# Design review of an antibody Fv against CutA

The target is the bacterial cation tolerance protein CutA. The site combines a helical surface with a neighboring loop and strands, and it carries many acidic side chains and several aromatic ones.

Target sequence: MTDTAIVVLCAVGGRDEASGIARALVERRLAACVQMTPIESWYRWDGAVQHETEAMLHIKTMRSRFAQLCETIESLHSYDVPEIVALPITDASPRYLEWVRQSVC

Starting Fv: VH: EVQLVQSGAEVKKPGSSVKVSCKASGYTLTGSKISWVRQAPGQGLEWMGVIIRSYGTTNYAQKFQGRVTITADESTSTAYMELSSLRSEDTAVYYCARRYKQRSDVKHYWGQGTLVTVSS VL: NFMLTQPHSVSESPGKTVTISCTRSSGSFDDNNLQWYQQRPGSAPTTVIYEKDKRASGVPDRFSGSIDSSSNSASLTISGLKTEDEADYYCQSIDIIDLERVFGGGTKLTVL

In silico complex, binder last:
Amino acid sequence: MTDTAIVVLCAVGGRDEASGIARALVERRLAACVQMTPIESWYRWDGAVQHETEAMLHIKTMRSRFAQLCETIESLHSYDVPEIVALPITDASPRYLEWVRQSVC
Amino acid sequence: EVQLVQSGAEVKKPGSSVKVSCKASGYTLTGSKISWVRQAPGQGLEWMGVIIRSYGTTNYAQKFQGRVTITADESTSTAYMELSSLRSEDTAVYYCARRYKQRSDVKHYWGQGTLVTVSS
Amino acid sequence: NFMLTQPHSVSESPGKTVTISCTRSSGSFDDNNLQWYQQRPGSAPTTVIYEKDKRASGVPDRFSGSIDSSSNSASLTISGLKTEDEADYYCQSIDIIDLERVFGGGTKLTVL
């Protein structure tokens, strides 16, 4: 079975929390790289549309690491139901892809 | 109003097992983390482990790895902590705890505690 | 693996300010997993501070939390001390490698 590279998107309520999660994922070799961007979120909650500023983690890893990655995020993430979504990387430069693969082995 | 209600006190012999329950009344446990903490008489708090309901994932303190099992039953809104191969030093009050957080809506819950006495 | 060290006891007079320290032996505090709990005799603990410096619901604003990175120490500060604040106080942090939470040894606060 061929292991594939993925990017995982994870929304986090604040920058400090996002930084802690990012550090943990890299230190545990569950991600090769984690990048953080500020986001604004709109969603329905408690009968009304809510608006929040959050942080989005862009997590580069391999599909084979996704289960442990989710467990780690769930253990650290403050939300009861955090956003954790995997997208396949259909193409990447060969040297970058190899670096991702080696970083999580 | 949400409460965490634990099962009653137990007296156990060394070498046996105990299973403490923690029932959420007024709210389901779906999508939540339930932690277990114990406190020996006259001592401080000691973290035992957590279950994360979303995936059924558990994390245990290394000290208890192999002796503790934390589970949850969604249909009854009840979490369980089972500790096996009991010793006299396992005599303690056992607490369940939960933090609910969705965005800025944050609530903290603690069970009332369950005394487990291990004696010959 | 790390330990959290708290003073065994602290005391102070009503109306004054007390600070309870929590020193981490190795690794940095993770802001999101730094909590303070209060426990009165014969009662279950309650959460007073979560995520380093956020007050739990119903906790007065005279309770505050902070981290000093240079000493690798967290602090719970209680200003305007009241007799009802007399309790045991515990800090908690996480080992991000093992995902294991660790409590400090606890500090008995006496209000004279």
């Amino acid at each position: 079975m061929t292991d594939t590279a993925i990017v995982v998107l994870c929304a986090v309520g604040g920058r400090d929390e996002a930084s802690g999660i990012a550090r943990a994922l890299v230190e545990r070799r569950l991600a090769a790289c984690v990048q953080m961007t500020p986001i604004e979120s709109w969603y329905r909650w408690d009968g009304a549309v809510q608006h929040e500023t959050e942080a989005m983690l862009h997590i580069k890893t391999m599909r084979s690491r996704f289960a442990q990655l989710c467990e780690t995020i769930e253990s650290l993430h403050s939300y009861d139901v955090p956003e954790i979504v995997a997208l396949p990387i259909t193409d990447a430069s060969p040297r970058y892809l190899e670096w991702v693969r080696q970083s999580v082995c | 109003e949400v409460q965490l209600v634990q099962s009653g006190a137990e007296v156990k012999k060394p070498g046996s097992s105990v299973k403490v329950s923690c029932k959420a009344s007024g709210y389901t446990l779906t999508g939540s983390k339930i932690s277990w903490v114990r406190q020996a008489p006259g001592q401080g708090l000691e973290w035992m482990g957590v279950i994360i309901r979303s995936y059924g994932t558990t994390n245990y303190a290394q000290k208890f790895q192999g002796r503790v099992t934390i589970t949850a039953d969604e249909s009854t809104s009840t979490a369980y902590m089972e500790l096996s191969s009991l010793r006299s030093e396992d005599t303690a009050v056992y607490y369940c705890a939960r933090r609910y957080k969705q965005r800025s809506d944050v609530k903290h819950y603690w069970g009332q505690g369950t005394l487990v006495t291990v004696s010959s | 693996n790390f330990m959290l060290t708290q003073p065994h006891s602290v005391s102070e007079s009503p109306g004054k300010t007390v600070t309870i320290s929590c020193t981490r032996s190795s690794g940095s505090f993770d802001d999101n997993n730094l909590q303070w709990y209060q426990q009165r005799p014969g009662s279950a603990p309650t959460t007073v501070i979560y995520e380093k410096d956020k007050r739990a619901s119903g906790v007065p604003d005279r309770f505050s939390g902070s981290i000093d990175s240079s000493s690798n120490s967290a602090s719970l500060t209680i200003s305007g001390l009241k007799t009802e604040d007399e309790a045991d106080y515990y800090c908690q942090s996480i080992d991000i490698i093992d995902l294991e939470r660790v409590f400090g040894g606890g500090t008995k606060l006496t209000v004279l």

All structures and binding outcomes here are computed predictions, and none has been checked by experiment. Binder residues are marked HC (heavy chain) or LC (light chain), and unmarked residues belong to the target. Numbering runs sequentially along each chain and follows no antibody scheme. Each trial is compared with the baseline, the best design so far, which at first is the starting Fv.

1. Applied to the baseline, LC isoleucine 96 to lysine and LC isoleucine 97 to glutamine are predicted to be binding-neutral. In CDR-L3, LC Ile96 rests against Arg23 and Ala24, while LC Ile97 lies against Glu27 and hydrogen-bonds to Arg28 through its backbone. Neither replacement holds a lasting contact. New contacts elsewhere, including HC Lys101 against Tyr79, may offset the loss. Neither mutation is kept.

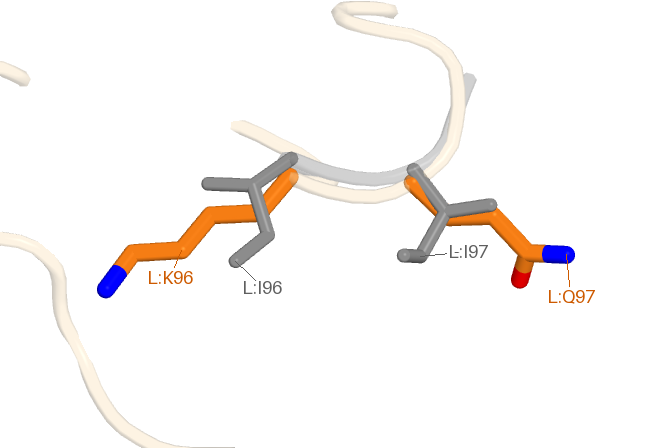
LC isoleucine 96 to lysine and LC isoleucine 97 to glutamine, overlaid on the new pose, with old side chains gray, new ones orange and no target residue (blue in other close-ups) near enough to draw. Dashes in these pictures mark polar contacts in a single prediction; a bond that most other predictions lack is treated as absent in the text.

2. Given LC aspartate 98 to isoleucine, binding is expected to be unaltered. This CDR-L3 aspartate only grazes Arg28, and isoleucine finds no stable partner, so the position seems to contribute little. The baseline stands.

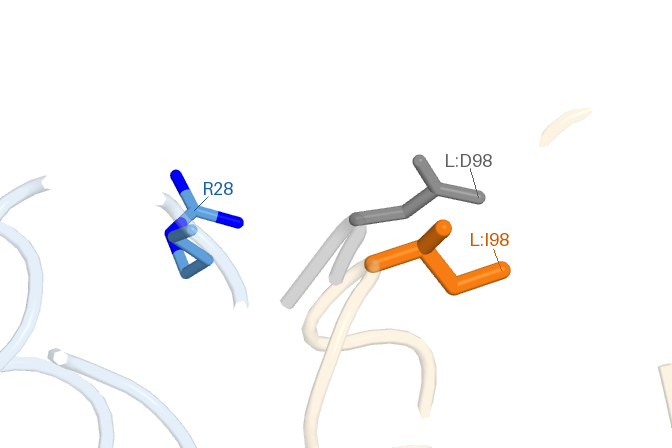
LC aspartate 98 to isoleucine, with target Arg28.

3. The variant with HC arginine 103 to serine and LC asparagine 33 to histidine shows essentially unchanged predicted binding. In CDR-H3, serine gives up arginine's salt bridge to Glu54 and its packing against Tyr43 and Tyr79, but keeps a hydrogen bond to Tyr43 and adds one to Glu52. In CDR-L1, histidine packs against Leu76 and bonds to its backbone, where asparagine hardly reaches. Losses and gains may cancel, and neither mutation is kept.

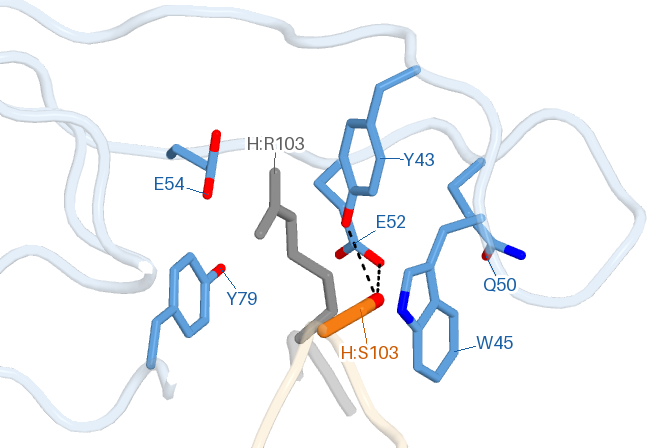
HC arginine 103 to serine, with target Tyr43, Glu52, Glu54 and Tyr79.

4. If the binder takes on HC glycine 31 to leucine and LC asparagine 33 to tyrosine, its engagement is predicted to be enhanced. LC Tyr33 turns a marginal contact with Leu76 into packing and a hydrogen bond to its backbone. HC Leu31, in CDR-H1, has no steady partner, although nearby HC Lys33 gains a bond to the Tyr79 backbone. Tyrosine's longer reach may help, but histidine makes similar contacts in trial 3 without a net gain, and neither mutation is tested alone. Both enter the baseline.

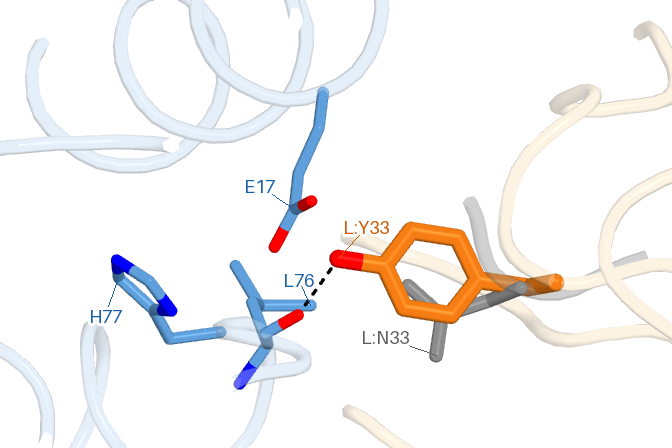
LC asparagine 33 to tyrosine, with target Glu17, Leu76 and His77.

5. With HC threonine 57 to glycine and HC arginine 99 to histidine, the Fv is modelled to bind much like the baseline. Glycine removes CDR-H2 packing and a hydrogen bond at Glu71, while histidine loses only faint CDR-H3 contacts with Ser78 and Asp80. Fresh packing by HC Tyr55 against Phe66 and Ala67, and by HC Gln102 against Trp45, may compensate. The pair is dropped.

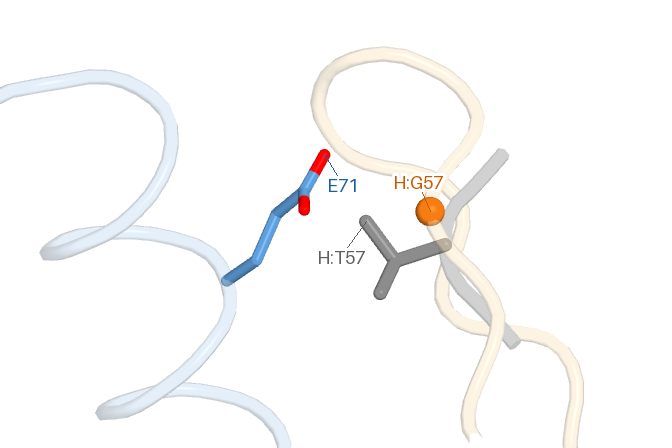
HC threonine 57 to glycine, with target Glu71.

6. Once HC arginine 103 to tyrosine is introduced, the predicted interaction strengthens. Tyrosine forfeits the Glu54 salt bridge but still lies against Tyr43, Glu54 and Tyr79, and neighboring HC Gln102 gains packing with Trp45 and Val81. A ring probably suits this aromatic patch better than a flexible charged chain does. The tolerated serine of trial 3 also suggests that the charge is dispensable. The mutation is carried forward.

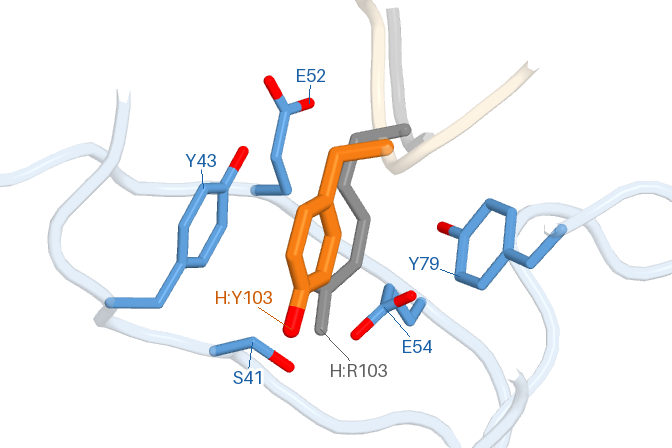
HC arginine 103 to tyrosine, with target Tyr43, Glu54 and Tyr79.

7. Applied to the baseline, HC lysine 33 to isoleucine is predicted to disfavor binding. This CDR-H1 lysine hydrogen-bonds to the backbones of Glu74, His77 and Tyr79, where a helix gives way to a loop. Exposed carbonyls at a helix end are natural partners for an ammonium group. Isoleucine's side chain cannot donate these bonds and merely brushes Asp80, which likely explains the loss. Lysine stays.

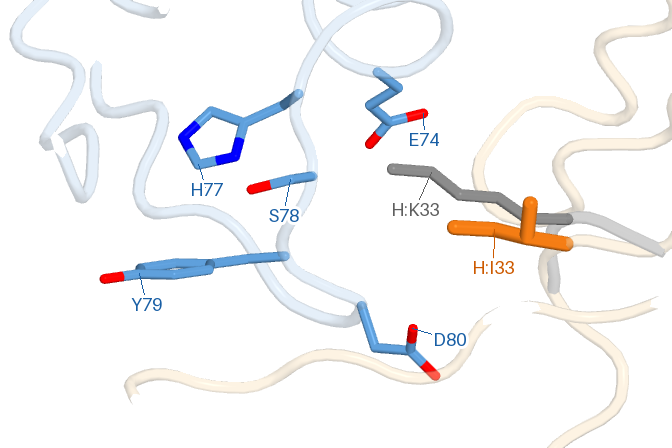
HC lysine 33 to isoleucine, with target Glu74, His77, Tyr79 and Asp80.

8. Given HC lysine 33 to asparagine and LC glutamate 51 to asparagine, binding is expected to be greatly diminished. HC Asn33 is polar but apparently too short to reach lysine's backbone partners, and it only skims Glu74. The CDR-L2 mutation loses a faint contact with Ser78, and LC Ile96 comes away from Gly20. Trial 7 points to the missing lysine as one cause, though the share of each mutation is unknown. Both are discarded.

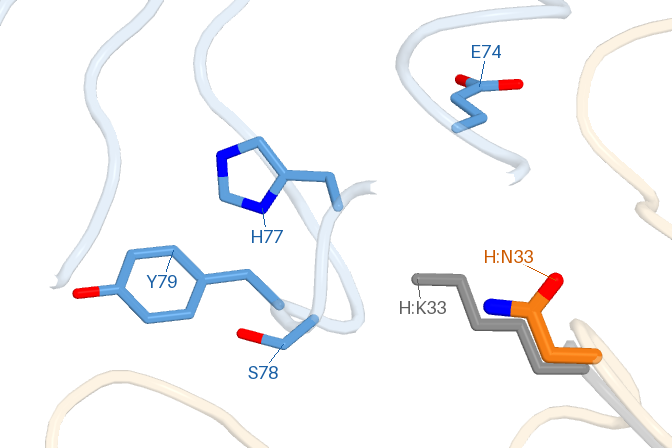
HC lysine 33 to asparagine, with target Glu74, His77, Ser78 and Tyr79.

9. The LC arginine 101 to lysine variant shows about the same computed binding. Arginine hydrogen-bonds from CDR-L3 to the Ser75 backbone, whereas lysine keeps the charge without a persistent contact. That bond appears to matter little, and the baseline is retained.

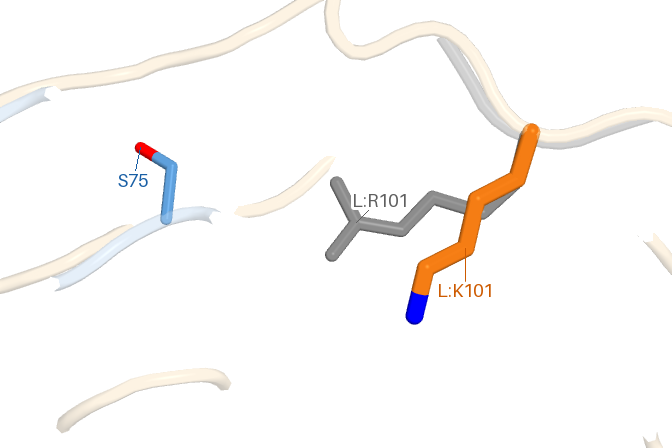
LC arginine 101 to lysine, with target Ser75.

10. If the binder takes on HC lysine 33 to isoleucine and HC arginine 98 to lysine, its engagement is predicted to be severely impaired. The backbone bonds to Glu74, His77 and Tyr79 vanish again, while HC Lys98 preserves the CDR-H3 salt bridge to Asp80. The drop exceeds that for isoleucine alone, suggesting that arginine's broad guanidinium group serves better here, although the contacts do not show why. Neither mutation is kept.

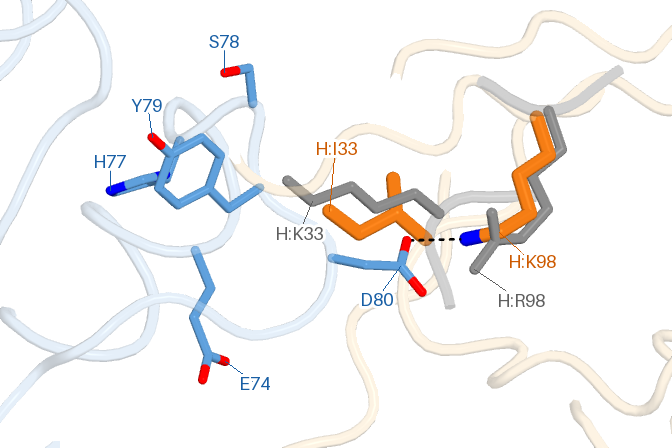
HC lysine 33 to isoleucine and HC arginine 98 to lysine, with target Glu74, His77, Tyr79 and Asp80.

11. With LC leucine 99 to aspartate, the Fv is modelled to bind about as tightly as the baseline. This CDR-L3 position exchanges packing against Ser75 and Leu76 for a hydrogen bond to Ser75. Meanwhile HC Asn59 loses its own bond to Ser75, and HC Lys33 its bond to Tyr79. The spot seems to accept either polar or nonpolar contact. Leucine stays.

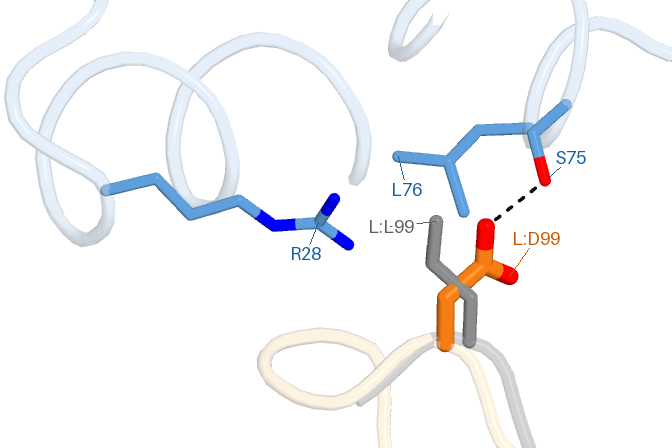
LC leucine 99 to aspartate, with target Arg28, Ser75 and Leu76.

12. Once HC tyrosine 55 to serine and LC asparagine 32 to glycine are introduced, the predicted interaction strengthens greatly. Serine gives up CDR-H2 packing against Cys70 and Glu71, and glycine gives up CDR-L1 packing and a hydrogen bond at Glu17. Elsewhere, LC Lys52 gains a salt bridge to Asp16. Smaller residues may relieve crowding or let the loops settle differently, but the contacts do not fully explain so large a gain, and neither mutation is isolated. Both join the baseline.

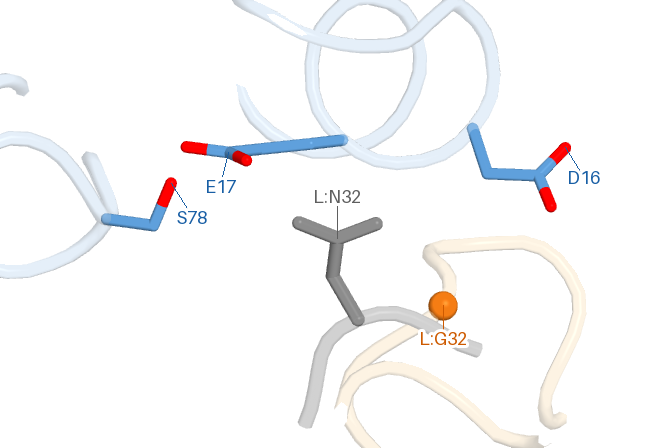
LC asparagine 32 to glycine, with target Asp16, Glu17 and Ser78.

13. Applied to the baseline, HC serine 104 to tyrosine and LC isoleucine 97 to histidine are predicted to disfavor binding. Serine scarcely reaches Glu52 from CDR-H3, whereas tyrosine packs against Trp45 and Gln50. Histidine retains the Glu27 and Arg28 contacts and adds a hydrogen bond to Glu27. However, LC Ile96 loses Gly20 and Leu76, so the added contacts may come at the expense of the fit nearby. The pair is dropped.

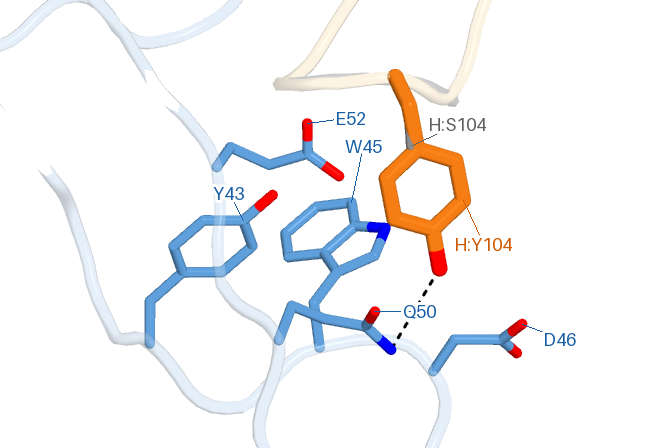
HC serine 104 to tyrosine, with target Trp45, Gln50 and Glu52.

14. Given HC arginine 53 to leucine and LC aspartate 30 to threonine, binding is expected to be diminished. Leucine removes a CDR-H2 salt bridge to Glu74, while the CDR-L1 position makes only glancing contact before and after. HC Lys33 also loses its Tyr79 bond, and LC Ile96 its packing with Gly20 and Leu76. The lost charge pair is a plausible cause, but is not tested alone. The baseline stands.

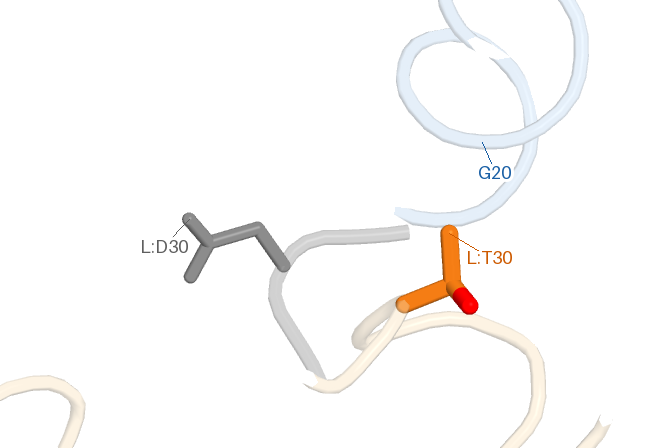
LC aspartate 30 to threonine, with target Gly20 and the old binder overlaid on the new pose.

15. The HC tyrosine 100 to asparagine variant shows unchanged predicted binding. The CDR-H3 ring lies against Asp80, which asparagine hardly touches. Adjacent HC Lys101 gains hydrogen bonds to Ser78 and Asp80, perhaps making up for the ring and for a lost bond between HC Asn59 and Ser75. Tyrosine is retained.

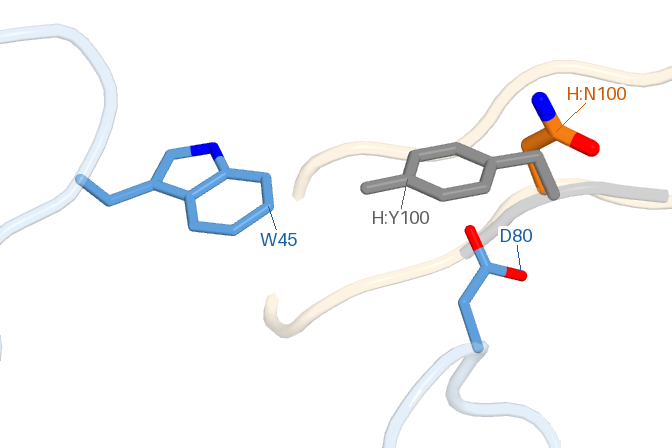
HC tyrosine 100 to asparagine, with target Trp45 and Asp80.

16. If the binder takes on LC isoleucine 96 to leucine, its engagement is predicted to be impaired. Isoleucine fits against Gly20, Arg23, Ala24 and Leu76. Leucine, which branches farther from the backbone, keeps only Gly20 and Leu76, and HC Asn59 loses its Ser75 bond. Shape may matter in this baseline, but lost packing is an incomplete explanation, since lysine is tolerated here in the paired mutations of trial 1. Isoleucine stays.

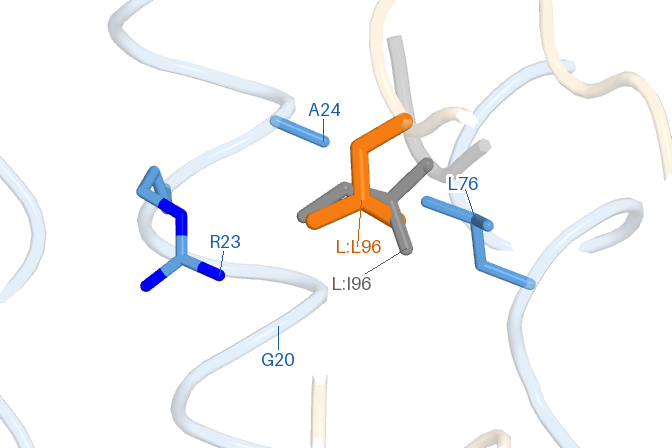
LC isoleucine 96 to leucine, with target Gly20, Arg23, Ala24 and Leu76.

17. With HC serine 32 to asparagine, the Fv is modelled to bind just about like the baseline. Both small polar residues in CDR-H1 sit at the edge of contact with Asp80, and a new bond from LC Arg101 to Ser75 brings no evident benefit. The mutation is not kept.

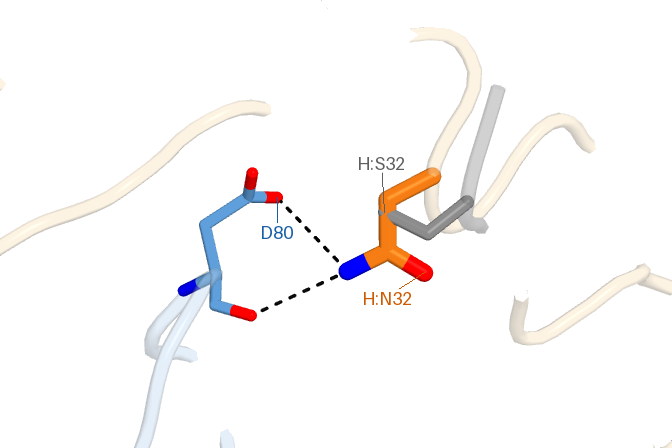
HC serine 32 to asparagine, with target Asp80.

18. Once LC serine 28 to aspartate is introduced, the predicted interaction persists unaltered. Serine grazes Arg23 from CDR-L1. Aspartate could in principle pair with that arginine but forms no lasting contact, perhaps because the position is too peripheral. The baseline stands.

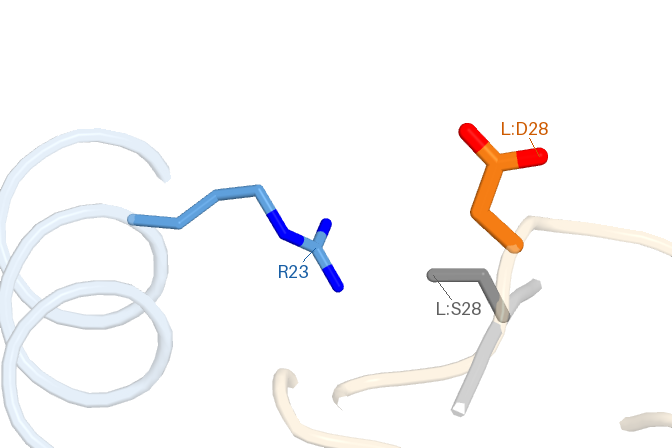
LC serine 28 to aspartate, with target Arg23.

The best design is the one from trial 12, carrying HC Leu31, HC Ser55, HC Tyr103, LC Gly32 and LC Tyr33. Its predicted binding is far better than that of the starting Fv, and its interface is modelled with confidence.

Final Fv: VH: EVQLVQSGAEVKKPGSSVKVSCKASGYTLTLSKISWVRQAPGQGLEWMGVIIRSSGTTNYAQKFQGRVTITADESTSTAYMELSSLRSEDTAVYYCARRYKQYSDVKHYWGQGTLVTVSS VL: NFMLTQPHSVSESPGKTVTISCTRSSGSFDDGYLQWYQQRPGSAPTTVIYEKDKRASGVPDRFSGSIDSSSNSASLTISGLKTEDEADYYCQSIDIIDLERVFGGGTKLTVL

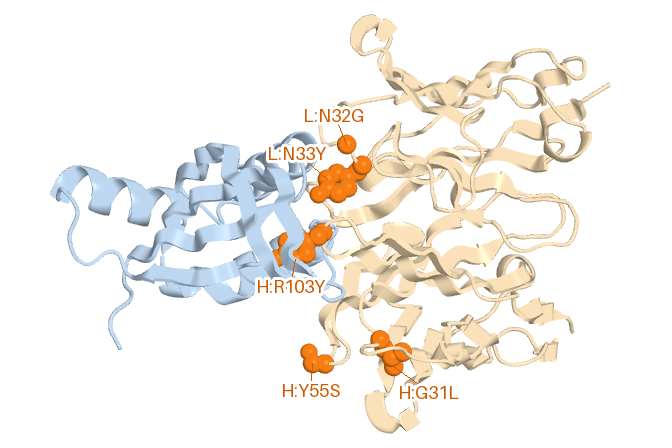
The final complex, with the target pale blue, the binder pale orange and side chains that differ from the start as orange spheres.

The predictions favor a binder with positive side chains at specific places: HC Lys33 at the backbone around His77 and Tyr79, HC Arg98 at Asp80 and, less certainly, HC Arg53 at Glu74 and LC Lys52 at Asp16. At the aromatic patch of Tyr43, Trp45 and Tyr79, they prefer the ring of HC Tyr103 to arginine. On the helical surface, they prefer the beta-branched LC Ile96 to leucine. They also favor LC Tyr33 against Leu76 together with HC Leu31, and the small HC Ser55 together with LC Gly32, each supported only as a pair.

The changes to avoid are shorter, uncharged replacements for HC Lys33 and seemingly conservative swaps at HC Arg98 or LC Ile96. Extra bulk also calls for caution, because a pair of larger residues adds contacts yet lowers predicted binding, while the largest predicted gain comes with smaller ones.